Interviewer: The starting design is a nanobody against the sulfur reduction protein DsrE from Sulfobacillus.

The target sequence is: MAKLLVLIVSGPNDPAKVKAGLGFSIVSQQSEQVDDVKICFFADGVEVLAPGAIQPFESLIHKVQELGIFTMACQLHAEQKHLDDVIRKEQPTIDLHYVGEDLVKALTEGYQFVSF

The nanobody sequence is: QVQLVESGGGLVQAGDSLTLSCAASGRSLSKYFFGWFRQHPGKEREFVASILMRLGITYYADSVKGRFTISRDDVKNMVYLQMNSLKPEDTAVYYCAATLSKDGLERPETYAYWGQGTQVTVSS

Structure prediction before any mutation:
Amino acid sequence: MAKLLVLIVSGPNDPAKVKAGLGFSIVSQQSEQVDDVKICFFADGVEVLAPGAIQPFESLIHKVQELGIFTMACQLHAEQKHLDDVIRKEQPTIDLHYVGEDLVKALTEGYQFVSF
Amino acid sequence: QVQLVESGGGLVQAGDSLTLSCAASGRSLSKYFFGWFRQHPGKEREFVASILMRLGITYYADSVKGRFTISRDDVKNMVYLQMNSLKPEDTAVYYCAATLSKDGLERPETYAYWGQGTQVTVSS
């Protein structure tokens, strides 16, 4: 059975890719062929979570939360974009931290990575 | 790929409490919503409550809000229905069920897996 890590690396200026990544995560979570799904907002993808940018994605993010899909965001990239405080305040269900070791651990645990 | 076994049914008096258990086995159980349904004699199955195993988020039918509590143990893969202030109209066969779909949790057709049921009888 597959284990999936979805990297959202595209920012809000490429909404089709962001929506595709979120949508694939939702479909995969509801598949018996997938044992686990994780989402990581990474690089420009952290910008998706900012107020003013998030609105086109809110229904998909709400569905992700309703299905209990584990969702993290890279604290380093958020800090570099000055978004870390606002994301932490506005998106408390998203695990904002330094994700590098978590991604390496997911690799060693057999997660297949797909980026959008 | 999910198996469900209910237990804890029985005969009780009106006003009593009773806890039902559902033991789940299978793969990836943490992703599932687990529901309790009940079937009165000659009636269709009706929704009672459901819970998302991983996060413990709960949903209740209006008829049982405040009296019944659904809970789970996501280490042992157990789902519980605590039934308080039982009434004769709560008499039914209670079924545990499981689905990966969030939409339509109140509908029996949403659920792919079902237990055999446990009888609850509440005498006046």

How does it sit on the target?

Designer: All the structures and outcomes here are computed predictions about the interface, not measurements. Numbering runs sequentially along each chain, without an antibody scheme.

In the binder's CDR1 loop, R27 and S28 engage target D35, K31 reaches the target backbone, Y32 hydrogen-bonds to target E32, and F33 rests on target L67. In CDR2, R54 and L55 meet the target loop around G68. In CDR3, L100 lies along target Q30 to E32, Y113 also bonds to that glutamate, and K102 and D103 face the target helix carrying K63 and E66.

Interviewer: How does K102→L compare with this baseline in affinity?

Designer: It is predicted to outperform it, and becomes the new baseline. The lysine lay against target E66. Leucine keeps that contact, adds target L67 and hydrogen-bonds through its backbone to target Q30. Better nonpolar packing probably outweighs the losses: binder D103's salt bridge to target K63 and binder R54's contact with target F70.

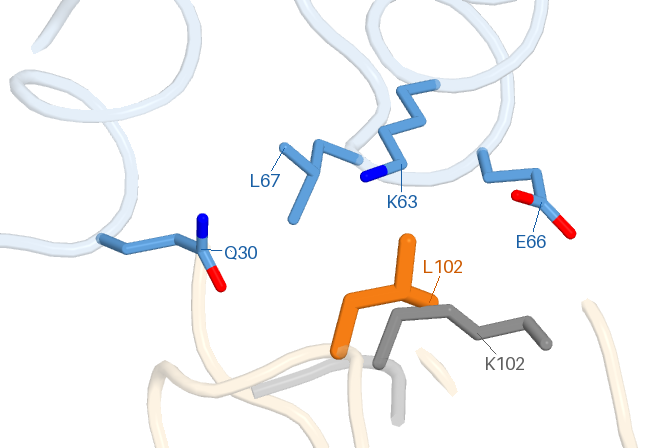
K102→L beside target Q30, K63, E66 and L67, with the old side chain gray, the new one orange and target residues blue. Each close-up shows one of several predicted models, with close polar atoms joined by dashes; the text goes by what most predictions agree on, which may be fewer bonds.

Interviewer: Does Y113→T weaken the interaction?

Designer: Yes, the modelled interaction weakens, so tyrosine stays. Its ring lies against target E32 while its hydroxyl bonds to it, and threonine seems too short for either job. Binder Y32 also loses its bond to that glutamate, suggesting that the tyrosines work together.

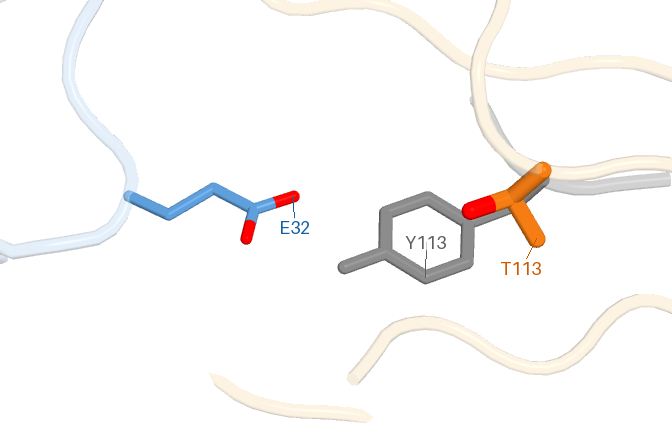
Y113→T beside target E32.

Interviewer: Is Y113→D an improvement?

Designer: No, it is a predicted step backward. Aspartate replaces a hydrogen-bond donor with a negative charge close to target E32, where repulsion is likely. A new bond from binder Q1's backbone to that glutamate apparently cannot compensate.

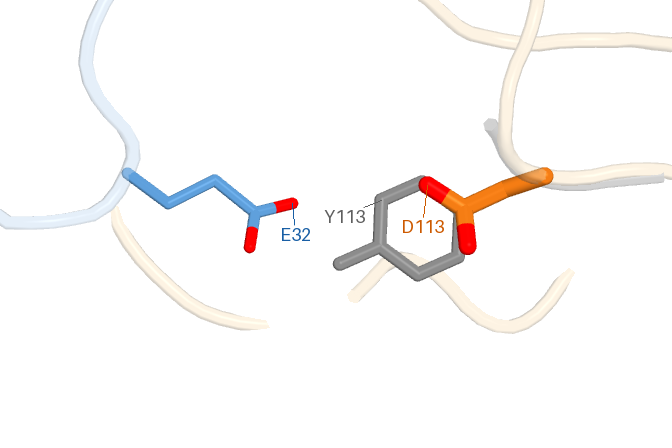
Y113→D beside target E32.

Interviewer: How does I57→K, in CDR2, compare with the baseline?

Designer: Its predicted binding is better, and it is carried forward. Isoleucine only grazed target Q65, whereas lysine forms a salt bridge with target E66. A long, positive side chain seems well suited to reaching this acidic spot on the helix.

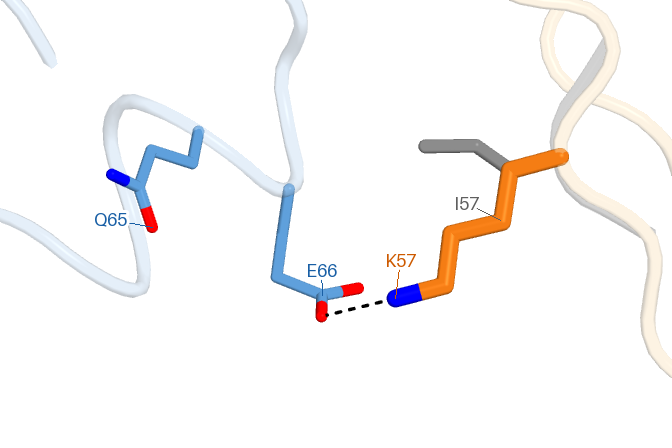
I57→K with target Q65 and E66.

Interviewer: Does L52→I + K57→I + L102→G weaken binding?

Designer: Yes, predicted binding is far weaker. Position 52 stays in marginal contact, but 57 loses its salt bridge to target E66, and glycine at 102 gives up the helix packing and the bond to target Q30. Binder D103 regains target K63 while approaching the like-charged E66. Removing both earlier gains probably explains the drop, though their shares cannot be separated.

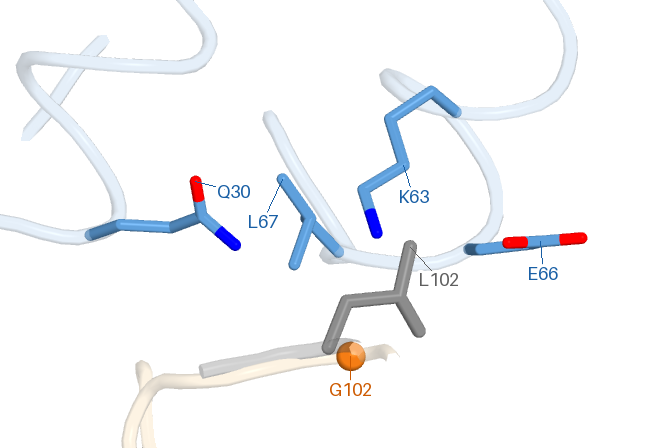
L102→G with target Q30, K63, E66 and L67.

Interviewer: Does R27→Q improve on the baseline?

Designer: No, it is a large step backward in the prediction. Arginine lies against target M1 and pairs with target D35, while neutral glutamine hardly reaches either. Binder R54 also loses a salt bridge that it makes to target D36 in the baseline, and binder L55 leaves target G68. Arginine's charge and reach may help seat more than its own loop.

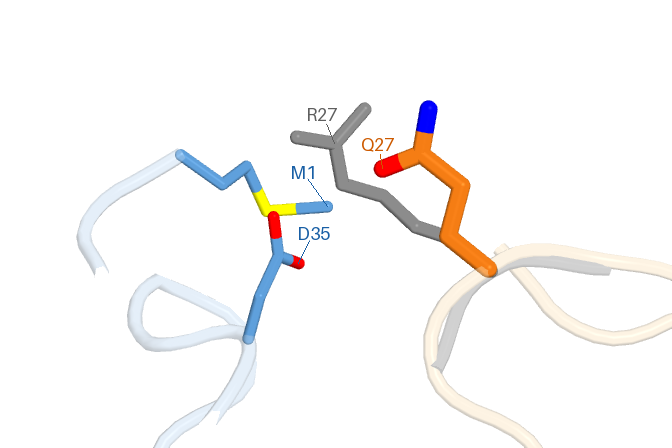
R27→Q near target M1 and D35.

Interviewer: Where does Y113→L stand against the baseline?

Designer: Its predicted affinity falls far short. Leucine has no hydroxyl to offer target E32 and makes no lasting contact, and binder Y32 again loses its bond there. Hydrophobic bulk seems no substitute for tyrosine, although the contacts don't explain why leucine fares worse than threonine.

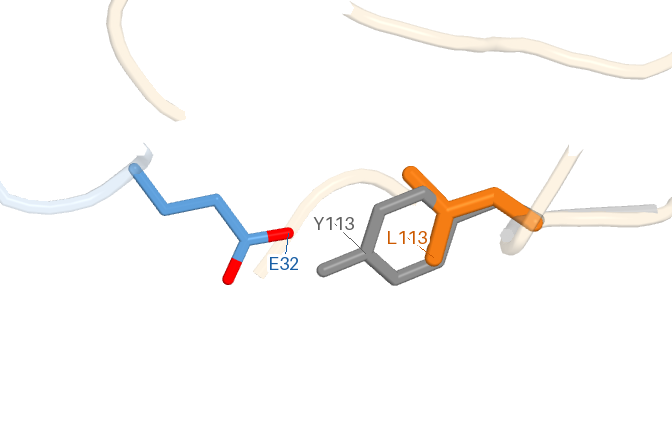
Y113→L beside target E32.

Interviewer: Does L102→D weaken the interaction?

Designer: Yes, the computed interaction is weaker. Aspartate gains a salt bridge to target K63 and still touches target L67, but loses the packing on target E66 and the backbone bond to target Q30. Leucine's broader fit appears to be worth more than a charge pair here.

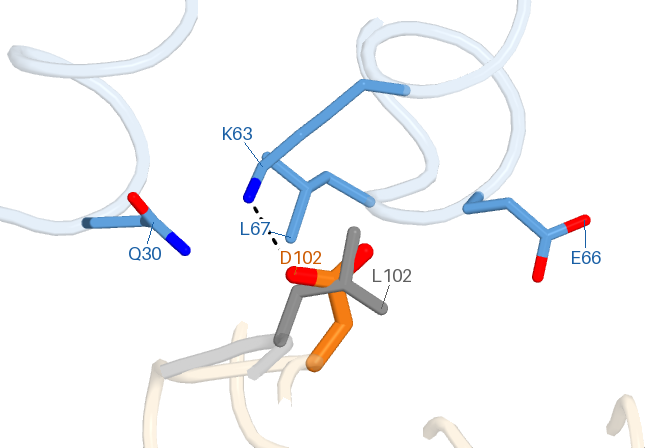
L102→D with target Q30, K63, E66 and L67.

Interviewer: Is K31→F an improvement?

Designer: No, it is predicted to be far worse. Lysine hydrogen-bonds to the backbone of target Q29, S31 and V34, where a helix gives way to a loop. Phenylalanine's ring cannot donate such bonds. The design has no reliable placement on the target, so its contacts are unknown, but losing an anchor is a plausible cause.

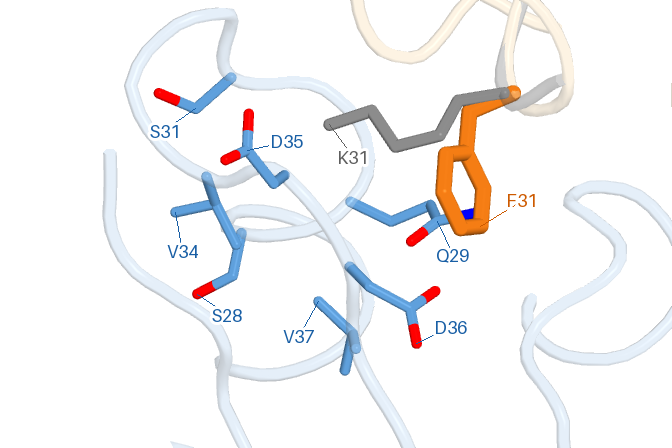
K31→F laid onto the earlier design's pose, near target Q29, S31, V34 and D35.

Interviewer: How does L52→R compare?

Designer: It falls far below the baseline in predicted affinity. Leucine only skims target E66, L67 and G68. Arginine bonds to the backbone of target E66 and presses against L67, yet binder R54 loses its salt bridge to target D36. A larger, charged neighbour may disturb CDR2, so new local contacts need not help overall.

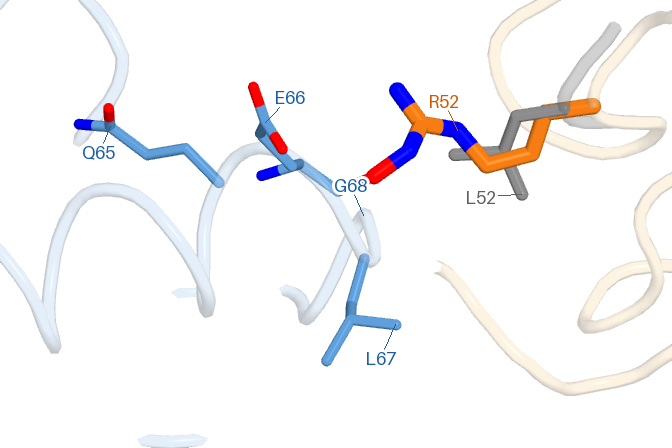
L52→R with target Q65, E66, L67 and G68.

Interviewer: Does Y59→N loosen the interaction?

Designer: Yes, the predicted loss is large. In the baseline this CDR2 tyrosine hydrogen-bonds to target E66, while the shorter asparagine makes no stable contact. Binder R54 also parts from target D36, and binder L55 from target G68, so the cost may reflect a wider change in the loop.

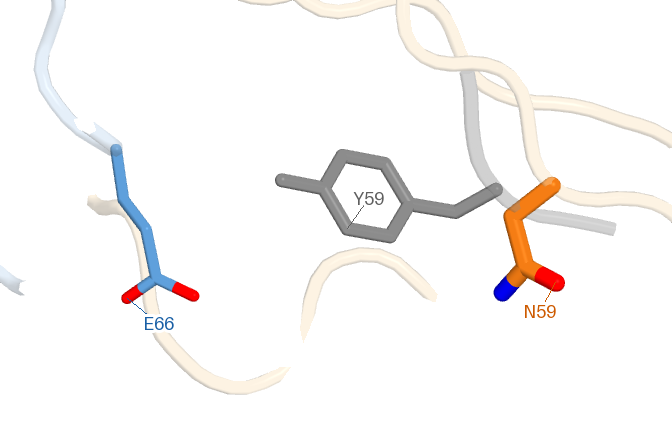
Y59→N beside target E66.

Interviewer: Is F33→G a step forward?

Designer: No, the prediction puts it far behind. Glycine removes the ring that covers target L67. Despite some new contacts elsewhere, binder K57 loses its salt bridge, and binder L102 loses its hold on target Q30 and E66. The ring probably supports the surrounding interface as well as burying a hydrophobic side chain.

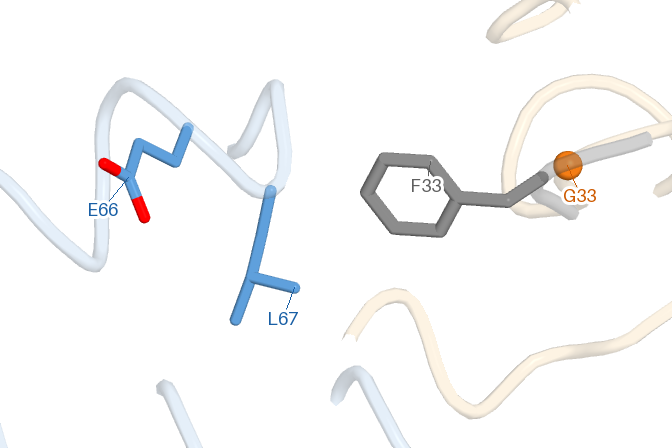
F33→G near target E66 and L67.

Interviewer: How does Y59→K + S101→I + R107→D compare with the baseline?

Designer: It is predicted to bind better, and all three substitutions join the baseline. In CDR3, isoleucine at 101 settles against target Q30, which serine only brushed. Lysine at 59 gives up the bond to target E66, so that bond is evidently dispensable in this combination. Position 107 has no persistent contact before or after. The added packing is the visible gain, but no single substitution can take the credit.

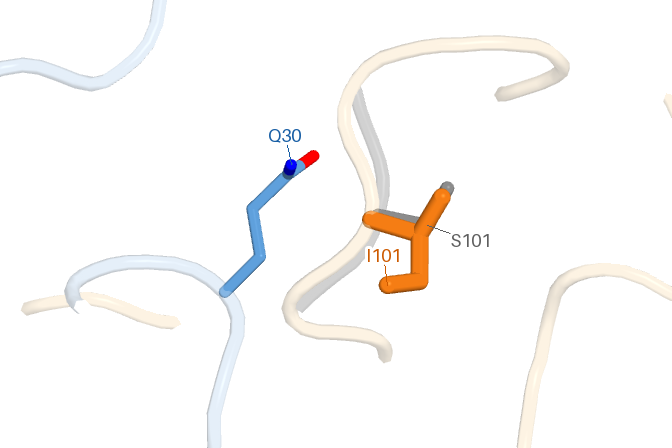
S101→I beside target Q30.

Interviewer: Does K31→M weaken the interaction?

Designer: Yes, it is expected to be far weaker, and no dependable bound arrangement emerges. Methionine is long and flexible like lysine but lacks the charged amino group that bonds to the backbone of target Q29, S31 and V34. That suggests the tip matters, and a similar shape is not enough.

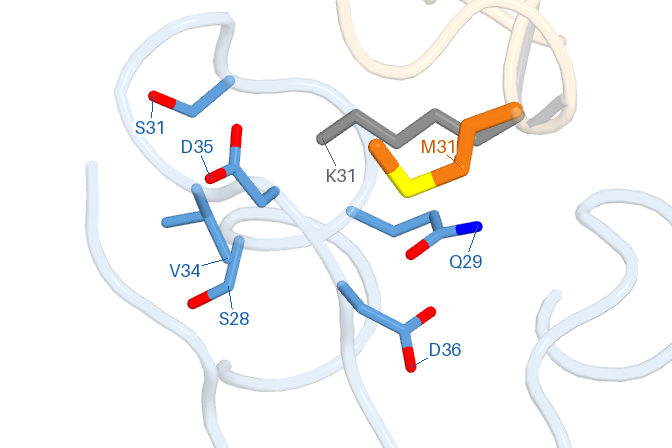
K31→M laid onto the earlier design's pose, near target Q29, S31, V34 and D35.

Interviewer: Is L55→I + I101→S + L102→G an improvement?

Designer: No, it is a large predicted setback. Isoleucine at 55 still meets target G68, but serine and glycine leave only faint contact with target Q30, K63 and L67. Binder K57's salt bridge goes too, and binder D103 again pairs with target K63 while nearing E66. Lost CDR3 packing is the likeliest cause, though it is not isolated.

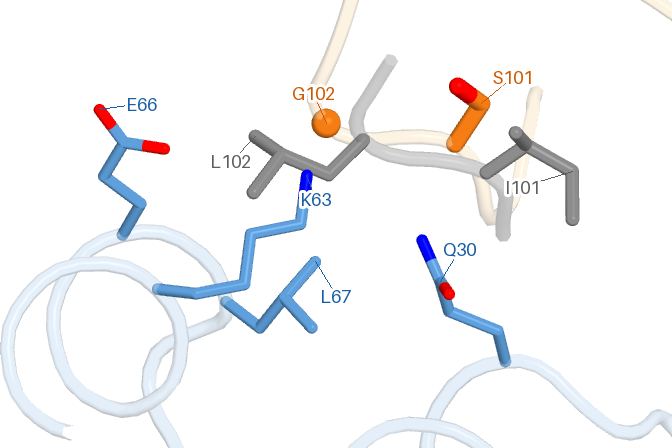
L102→G + I101→S with target Q30, K63, E66 and L67.

Interviewer: How does I101→V measure up?

Designer: It matches the baseline closely in predicted affinity, and isoleucine is retained. Valine is one carbon smaller and only grazes target Q30. Close packing at this position therefore seems to contribute little by itself.

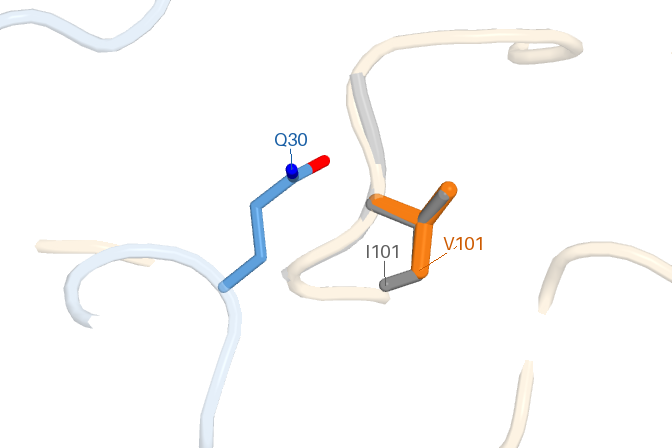
I101→V beside target Q30.

Interviewer: Does R27→P + L100→P + Y113→K weaken binding?

Designer: Yes, modelled binding weakens. Proline at 27 loses target M1 and D35, while proline at 100 keeps target Q30 and E32 but loses S31. Lysine at 113 forms a salt bridge with target E32, yet binder Y32's bond there disappears, as does binder I101's packing. Complementary charge apparently fails to cover the combined losses, but the lysine's own effect is unknown.

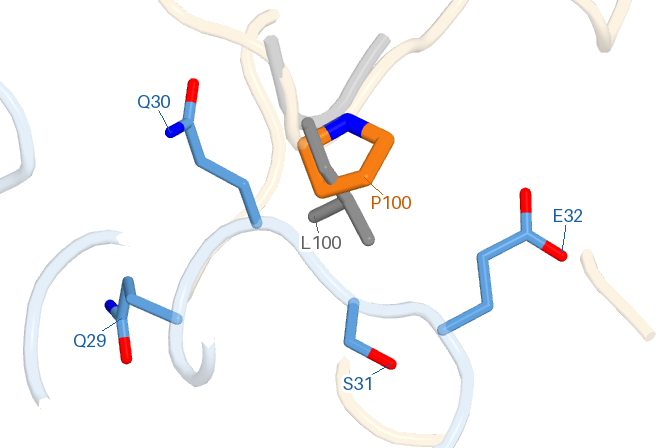
L100→P with target Q29, Q30, S31 and E32.

Interviewer: Does L100→F improve on the baseline?

Designer: No, it is computed to be a step backward. Phenylalanine covers target Q30, S31 and E32 just as leucine does. However, binder Y32 loses its hydrogen bond, K57 its salt bridge and I101 its packing. The bulkier ring may fit only by displacing other parts of the interface.

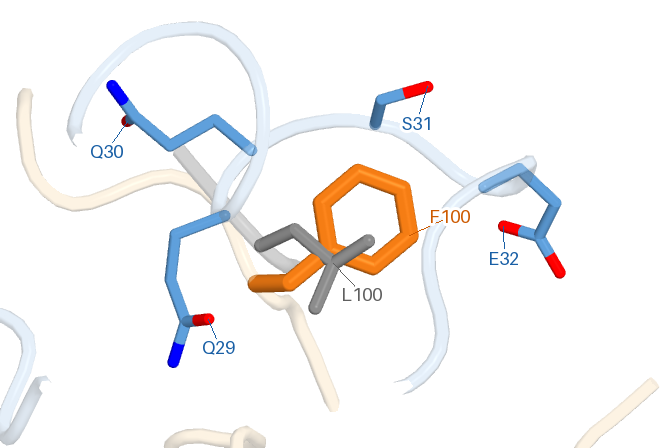
L100→F with target Q29, Q30, S31 and E32.

Interviewer: How does K31→Y compare with the baseline?

Designer: It is predicted to fall far short, and its position on the target is too uncertain to assign contacts. Tyrosine can donate a hydrogen bond, but a hydroxyl on a rigid ring presumably cannot reproduce lysine's grip on the backbone of target Q29, S31 and V34.

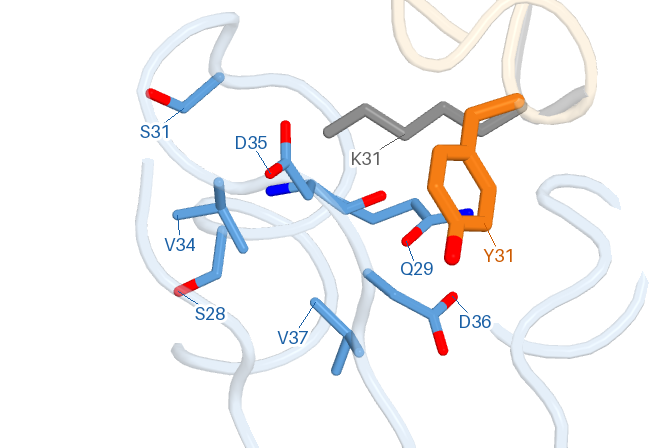
K31→Y laid onto the earlier design's pose, near target Q29, S31, V34 and D35.

Interviewer: Which design is best overall?

Designer: The one carrying I57→K + Y59→K + S101→I + K102→L + R107→D. It is predicted to bind far better than the start, and its interface is modelled with confidence.

Its sequence is: QVQLVESGGGLVQAGDSLTLSCAASGRSLSKYFFGWFRQHPGKEREFVASILMRLGKTKYADSVKGRFTISRDDVKNMVYLQMNSLKPEDTAVYYCAATLILDGLEDPETYAYWGQGTQVTVSS

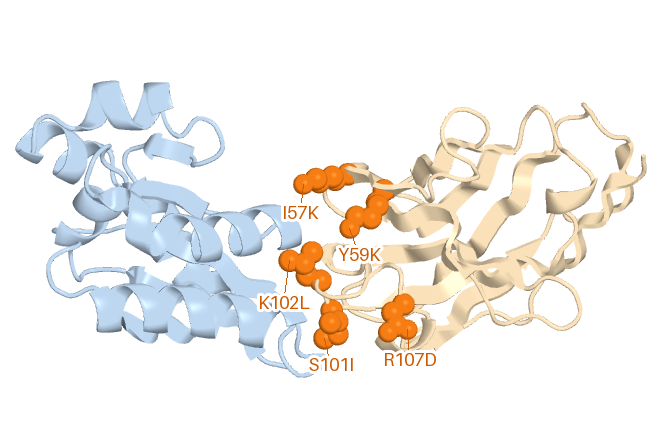
The whole final complex, with the target pale blue, the binder pale orange and side chains that differ from the start as orange spheres.

Interviewer: What does this target want from a binder?

Designer: Along the target stretch from Q29 to D36, the predictions favor positive charges and hydrogen-bond donors. That means binder K31 against the backbone, R27 paired with target D35, R54 with target D36, and tyrosines at 32 and 113 sharing target E32. Leucine at binder position 100 suits this surface better than phenylalanine, while 101 accepts isoleucine or valine.

On the target helix from K63 to L67, they favor hydrophobic packing from binder F33 and L102, with a lysine at 57 reaching target E66.

They disfavor replacing binder K31 with methionine or an aromatic residue, neutralizing R27, putting aspartate at 102 or 113, and cutting packing side chains down to glycine. Arginine at 52 and asparagine at 59 also fare badly. Above all, they favor judging a new contact together with whatever the rest of the interface gives up for it.